# Side-chain choices in a minibinder against the Lon N-terminal domain

Target, the N-terminal domain of Lon protease from Clostridium acetobutylicum: LPLIPLRGLIVFPYMVVHFDVGRDKSIEALEKAMMNDQQIFLSTQKDAKIEEPNEDDINSVGTICSIKQILRLPGDAVRVLVEGISRGKIDKYLKQEPFIEAEITEFKDEDNYEEYEIKALMRIITKEFGKYVKLSGAVTKDAVDFLKDIKEPGKFADIVSSYLIIKQEQKQSVLNSIDEKERLENVLTVIKDEL

Starting binder, 66 residues: SERLSPEELARVRRMVLEAFERQRRLIAEGVSGDEASAMSVAGGTPALRRAMIELMSRLMEEEARQ

Here is the predicted structure of the unmutated complex.
Amino acid sequence: LPLIPLRGLIVFPYMVVHFDVGRDKSIEALEKAMMNDQQIFLSTQKDAKIEEPNEDDINSVGTICSIKQILRLPGDAVRVLVEGISRGKIDKYLKQEPFIEAEITEFKDEDNYEEYEIKALMRIITKEFGKYVKLSGAVTKDAVDFLKDIKEPGKFADIVSSYLIIKQEQKQSVLNSIDEKERLENVLTVIKDEL
Amino acid sequence: SERLSPEELARVRRMVLEAFERQRRLIAEGVSGDEASAMSVAGGTPALRRAMIELMSRLMEEEARQ
């Protein structure tokens, strides 16, 4: 898949996100993705200050995304709208020019949510997130209302994480958690640290 | 299941507008990098995400014209 390294932005599955792209390699990656099947791999740089990241500067876990719209902006920048689909891990880099391309293994959630502990974690997280929303003022209670309808544990964790205003390292740690129970435990820890 | 109720659509509109306002506050506070240009929402159902995509697409186009 064509790959764009991101600076400071973590994209989770189920997110709808737009952002601006100015680096030539990233624009080339978008163009290649549009010629194929509109799929692109987004992974956050370990250090947002790096302008030309190498393989060691990019997190191995990222998100397979679908491109929904591209707009050209003045000054050769591009604004892109994507939908996060699923977690992926970089197996191997195929090339660095004219755009980064990598082989990606997709990880889909198992959605095994009959376990009592998972249901209990989801209830606790809903309560703690409700407190977080009240204190932060930056996140609407509409997001809390929609959480009540989510039964899938991995999806629940990803959507909560997408609304948290936390450091990129904390969001990346949640994204790295392929196991759904571990992911929920990580999300709860992060929320409690913010309270 | 394929359509949002008027109430659900109103909630999606509020969420998108609040995400836009939040991004403007972050830029005013000096946030930089891709996070500074980014706006996002998330939804648990395809219908929610389709509505979010539509609204965000319109917002993107309106901002680009300015």

The binder's single strand pairs with the target strand carrying Tyr14, Val16 and His18. Its first helix lies against target Asp142, Phe146 and Tyr163, while its second crosses the target's sheet near Leu71, Leu81 and Glu83. All structures here are computed, so every effect on binding is a prediction rather than a measurement.

## 1. Met39→Val

Problem: What does Met39→Val do in the binder's strand?

Solution: It is predicted to stabilize the complex relative to the start, and this mutant becomes the running best. Both residues touch target His18 and share backbone hydrogen bonding with it, and binder Phe20 now meets that histidine too. Valine's preference for strands may steady the pairing.

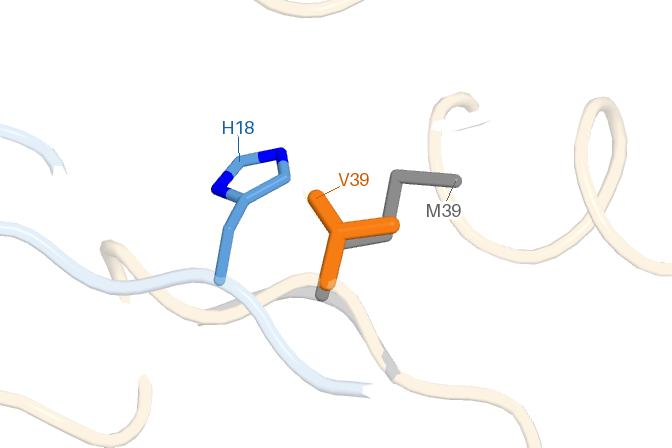
Met39→Val beside target His18, with the old side chain gray, the new one orange and the target blue. These views use one predicted model apiece and draw its polar contacts as dashes; some don't hold up in repeat predictions, and the text doesn't count them.

## 2. Ala38→Ser/Val41→Tyr/Arg49→Trp

Problem: How does Ala38→Ser/Val41→Tyr/Arg49→Trp fare, spanning a loop, the strand and the second helix?

Solution: It is expected to hurt greatly and is discarded. In the running best, Ala38 touches target Leu9, Val41 pairs with target Val16, and Arg49 forms a salt bridge with target Glu83. The mutant cannot be placed reliably, so aromatic crowding and loss of the charge pair are only possible explanations.

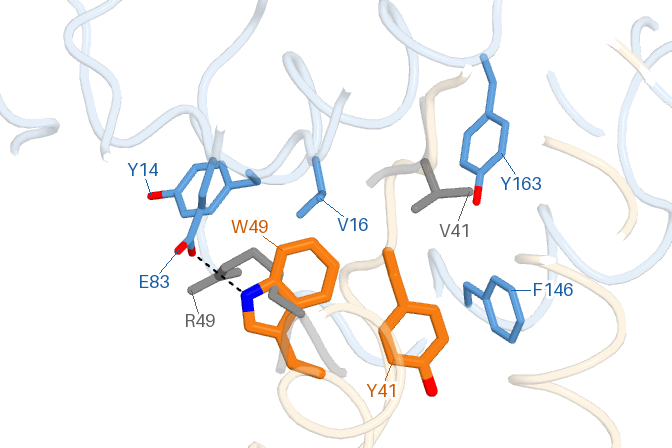
Arg49→Trp and Val41→Tyr with target Tyr14, Val16, Glu83, Phe146 and Tyr163.

## 3. Val39→Ser/Gly43→Ala/Met56→Ala

Problem: What follows from Val39→Ser/Gly43→Ala/Met56→Ala, in the strand, the next loop and the second helix?

Solution: The set is predicted to destabilize the complex and is dropped. Positions 39 and 43 keep their backbone pairing, but Ala56 reaches only target Leu81, whereas methionine also covers Val16 and Val17. Lost hydrophobic cover is a plausible cause, though it is not tested alone.

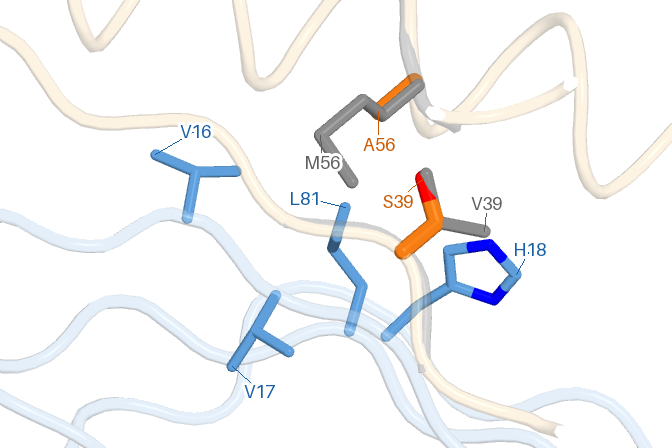
Val39→Ser and Met56→Ala with target Val16, Val17, His18 and Leu81.

## 4. Phe20→Gln/Ala42→Met

Problem: Does Phe20→Gln/Ala42→Met, in the first helix and strand, help or hurt?

Solution: The pair is expected to hurt, so the running best stands. Gln20 gives up phenylalanine's contact with target His18. Met42 adds target Tyr14, Asp158 and Ser162 to its neighbors but loses the backbone hydrogen bond to target Tyr163. Either loss could outweigh the longer reach.

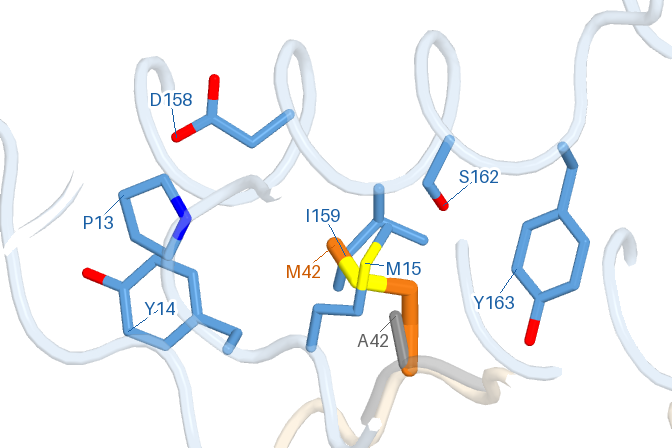
Ala42→Met among target Tyr14, Met15, Asp158, Ile159, Ser162 and Tyr163.

## 5. Leu48→Phe

Problem: What happens when Leu48→Phe puts a ring on the second helix?

Solution: Predicted stability hardly moves, and leucine stays. Either side chain rests against target Phe146, so an aromatic partner seems to offer no advantage here.

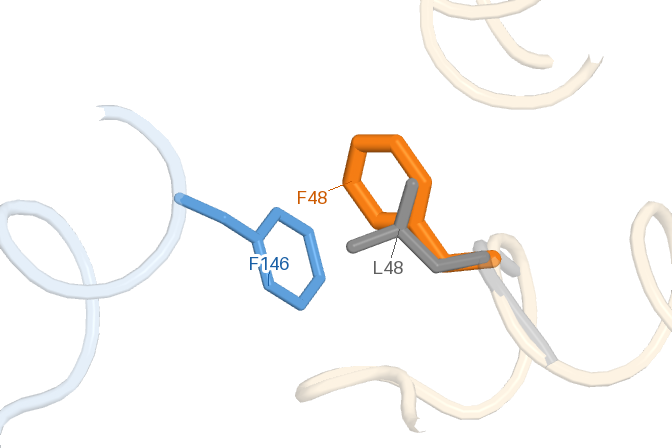
Leu48→Phe next to target Phe146.

## 6. Arg11→Trp/Ser37→Ile

Problem: What is the effect of Arg11→Trp/Ser37→Ile, in the first helix and the loop before the strand?

Solution: It is predicted to destabilize the complex severely and is set aside. Trp11 reaches target Thr140 and Tyr163 but lacks the salt bridge to Asp145, while binder Met15 loses target Asp142, Ala143 and Phe146. Ile37 trades serine's hydrogen bond to the target Asp20 backbone for contact with Leu9 and Phe19. The bulky tryptophan may displace binder Met15, but either mutation could be responsible.

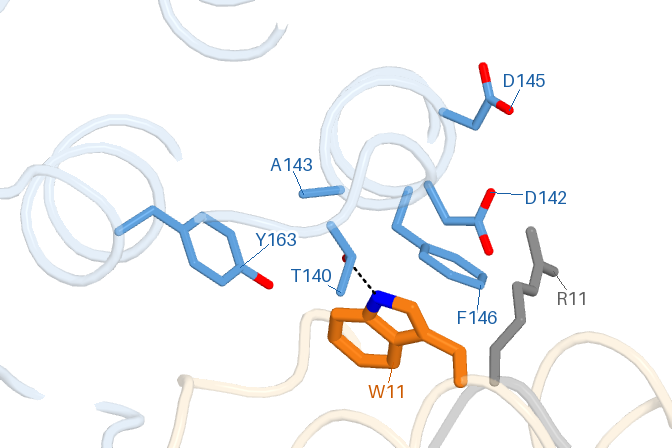
Arg11→Trp with target Thr140, Asp142, Asp145, Phe146 and Tyr163.

## 7. Met52→Ile

Problem: How does the second helix take the branched side chain of Met52→Ile?

Solution: The mutation is expected neither to help nor to hurt, and is not kept. Isoleucine touches target Val16 as methionine does, suggesting that either hydrophobic shape serves.

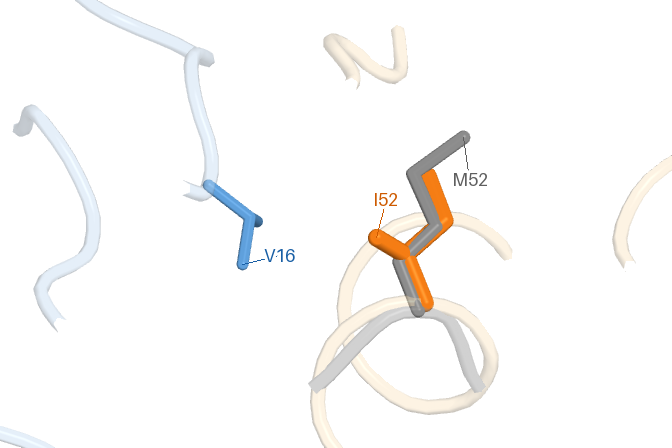
Met52→Ile beside target Val16.

## 8. Arg25→Met/Gly43→Val

Problem: What comes of Arg25→Met/Gly43→Val, in the first helix and the loop after the strand?

Solution: Together they are predicted to destabilize the complex, and neither is retained. Met25 gains contact with target Ala138. Val43 meets target Phe146 but forfeits glycine's backbone pairing with Tyr14. A branched residue may distort this loop, although the double mutant cannot establish that.

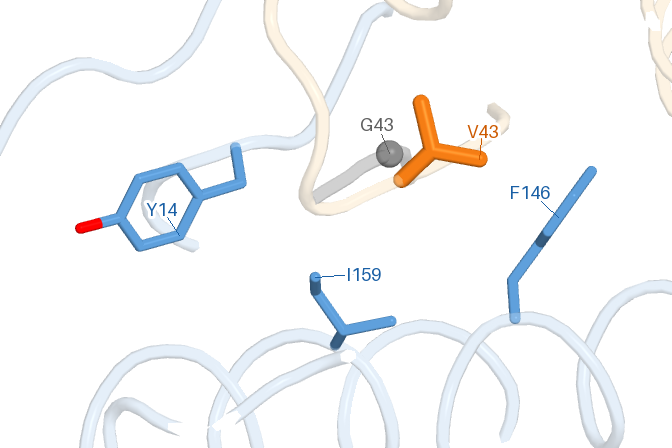
Gly43→Val with target Tyr14, Phe146 and Ile159.

## 9. Leu48→Glu

Problem: What if Leu48→Glu adds a charge to the second helix?

Solution: Predicted binding is essentially unchanged, and leucine remains. Glutamate still lies against target Phe146, perhaps through its methylene groups. With leucine, phenylalanine and glutamate faring alike, position 48 appears permissive.

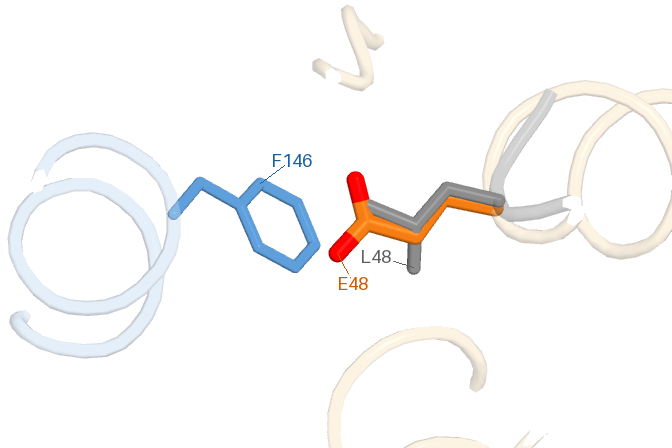
Leu48→Glu next to target Phe146.

## 10. Glu8→Val/Arg14→His/Met60→Trp

Problem: How does Glu8→Val/Arg14→His/Met60→Trp, spread over both helices, compare?

Solution: It is expected to hurt badly and is rejected. Val8 settles against target Phe146, but His14 loses arginine's salt bridge to target Asp142. Trp60 spreads beyond methionine's site to target Gln69, Ile70 and Val80, and the binder shifts position. Both the oversized ring and the missing charge may contribute.

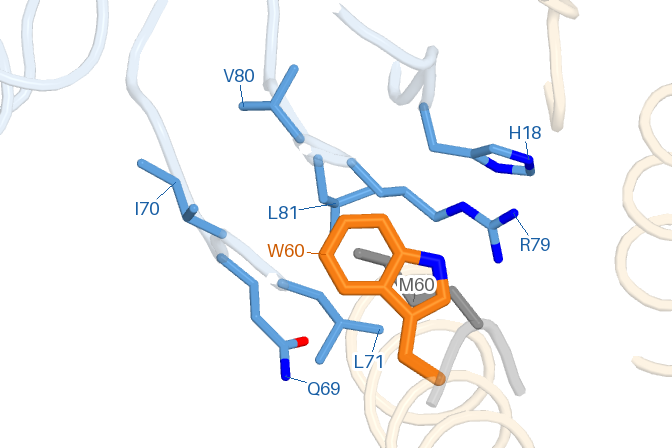
Met60→Trp among target His18, Gln69, Leu71, Arg79 and Leu81.

## 11. Val39→Ala/Gly43→Ala

Problem: What does Val39→Ala/Gly43→Ala do to the strand and adjoining loop?

Solution: The predicted effect is neutral, leaving the running best in place. Backbone pairing with target His18 and Tyr14 survives. Since Ala43 is tolerated here, the setback in mutant 3 more likely comes from Ala56 or Ser39.

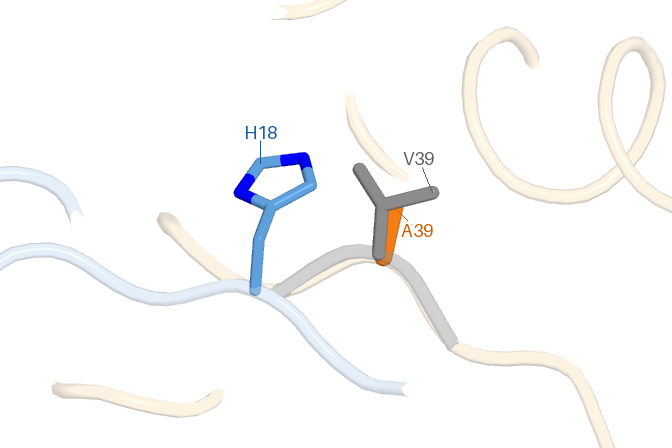
Val39→Ala beside target His18.

## 12. Arg11→Ala/Ala64→Leu

Problem: How does Arg11→Ala/Ala64→Leu fare, with a mutation in each helix?

Solution: It is expected to help slightly and becomes the running best. Ala11 still touches target Asp142 and Phe146, though the salt bridge to Asp145 is gone. Leu64 rests on target Leu71 and Leu73, which alanine only grazes. Added hydrophobic contact may explain the gain, but the two mutations are not separated.

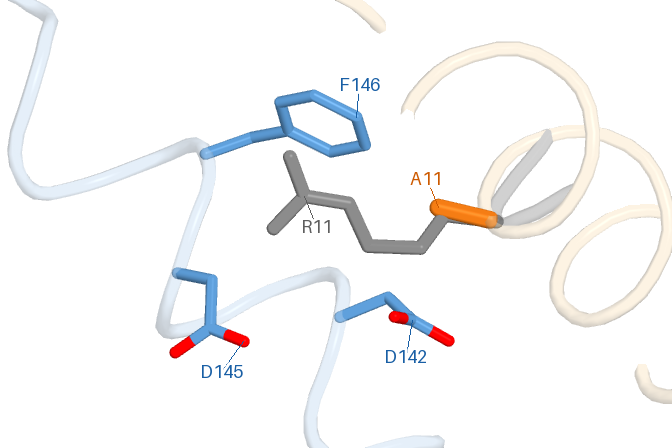
Arg11→Ala with target Asp142, Asp145 and Phe146.

## 13. Gln23→Arg/Ser40→Arg/Gly44→Pro

Problem: What results from Gln23→Arg/Ser40→Arg/Gly44→Pro, in the first helix, strand and following loop?

Solution: Predicted stability stays level, and the set is not adopted. Pro44 adds contact with target Phe146 and Ile150, Arg23 with target His18, and Arg40 with target Met15. However, these arginines approach target Arg79 and Lys171, respectively, so repulsion may offset the added packing.

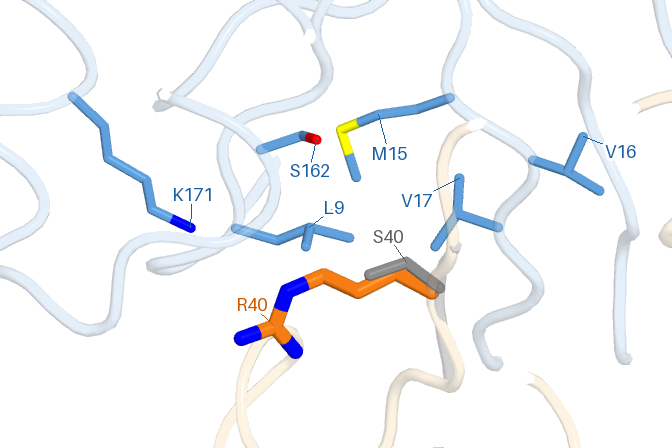
Ser40→Arg with target Leu9, Met15, Val17 and Lys171.

## 14. Ser40→Ala

Problem: What happens when Ser40→Ala removes a hydroxyl from the strand?

Solution: This is predicted to destabilize the complex sharply, so serine stays. Ala40 touches target Met15 instead of Val17, and binder Asp34 loses its backbone pairing with target Arg7. Serine and arginine both reach target Val17, which may help seat the strand, but the contacts do not fully explain so large an effect.

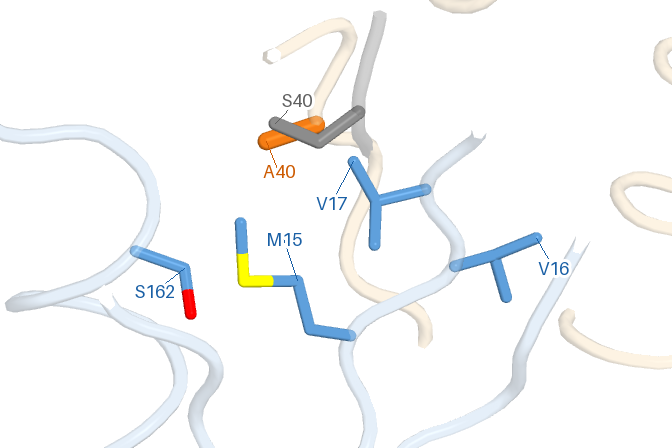
Ser40→Ala with target Met15, Val16, Val17 and Ser162.

## 15. Arg49→Asn

Problem: Does Arg49→Asn, in the second helix, help or hurt?

Solution: It is expected to hurt, and arginine is retained. Asparagine hydrogen-bonds to target Glu83 and the Tyr14 backbone, but lacks arginine's salt bridge to Glu83 and its packing against both residues. The site seems to prefer a long, positive side chain.

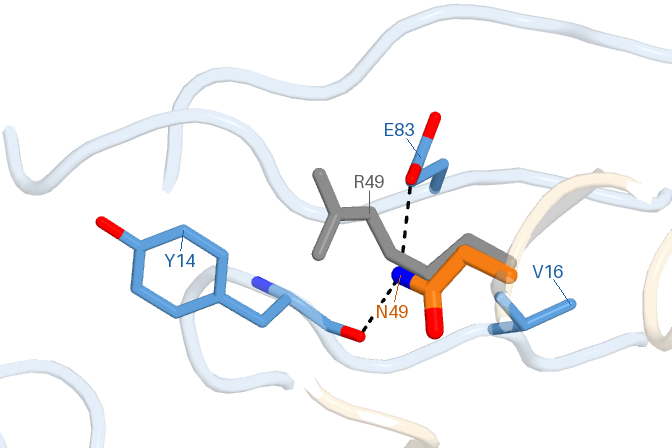
Arg49→Asn with target Tyr14, Val16 and Glu83.

## 16. Asp34→Gln/Ser40→Arg/Gly44→Pro

Problem: What does Asp34→Gln/Ser40→Arg/Gly44→Pro do across the strand and its flanking loops?

Solution: It is predicted to stabilize the complex slightly and takes over as the running best. Gln34 loses aspartate's backbone pairing with target Arg7, yet still hydrogen-bonds to that backbone, adds a bond to the target Asp20 backbone and touches Phe19. Arg40 lies along target Leu9, Met15 and Val17, while Pro44 again meets target Phe146 and Ile150. The edge over mutant 13 could reflect gaining Gln34, omitting Arg23, or both.

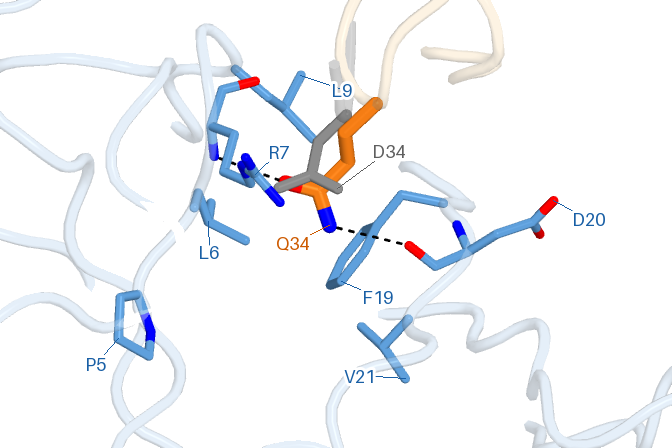
Asp34→Gln with target Leu6, Arg7, Leu9, Phe19 and Asp20.

## 17. Glu18→Ala

Problem: What is the effect of Glu18→Ala in the first helix?

Solution: No appreciable change in binding is expected, and glutamate stays. Both residues merely brush target Thr140, so there is probably little to lose.

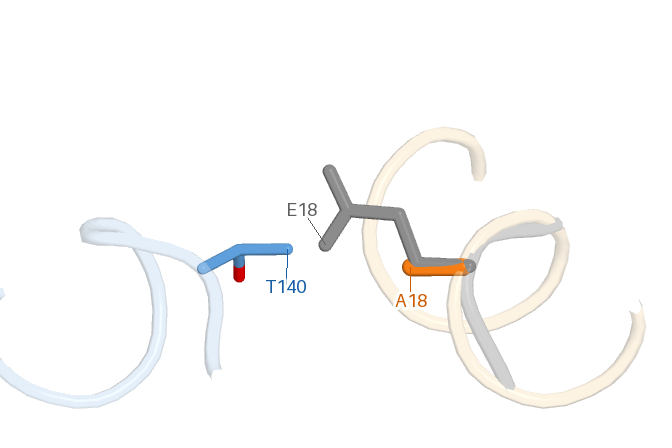
Glu18→Ala near target Thr140.

## The overall best

Mutant 16 ranks highest. It carries Arg11→Ala/Asp34→Gln/Met39→Val/Ser40→Arg/Gly44→Pro/Ala64→Leu, has a confidently modeled interface, and is predicted to form a far more stable complex than the start.

Final sequence: SERLSPEELAAVRRMVLEAFERQRRLIAEGVSGQEASAVRVAGPTPALRRAMIELMSRLMEEELRQ

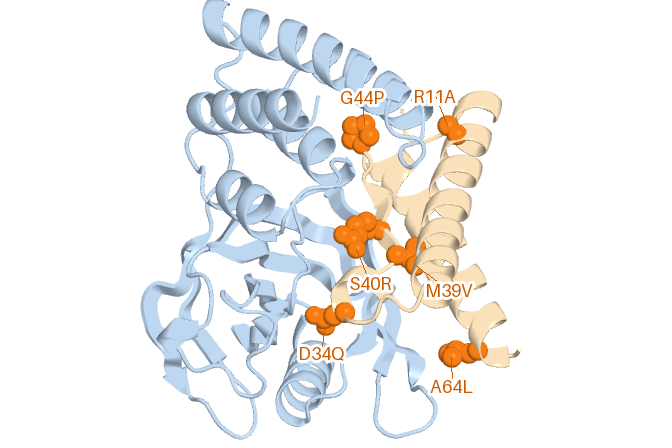
The final complex, with the target pale blue, the binder pale orange and side chains that differ from the start as orange spheres.

## What this target wants

The predictions favor backbone pairing of binder positions 39, 41 and 43 with target His18, Val16 and Tyr14. Valine is preferred to methionine at 39, glycine or alanine fits at 43, and serine or arginine suits 40. Gln34 and Pro44 are favored in combination with Arg40.

On the binder's second helix, they favor arginine at 49 opposite target Glu83, and apparently flexible hydrophobic residues at 56, 60 and 64 over the target's sheet. On the first helix, the best design keeps Arg14 paired with target Asp142 and Met15 against target Phe146 and Tyr163. Binder positions 18, 48 and 52 tolerate the replacements tried.

The clearest things to avoid are alanine at 40 and asparagine at 49. Large aromatics at 11, 41 or 60, methionine at 42, valine at 43 and alanine at 56 also look unfavorable, though each appears only alongside other mutations.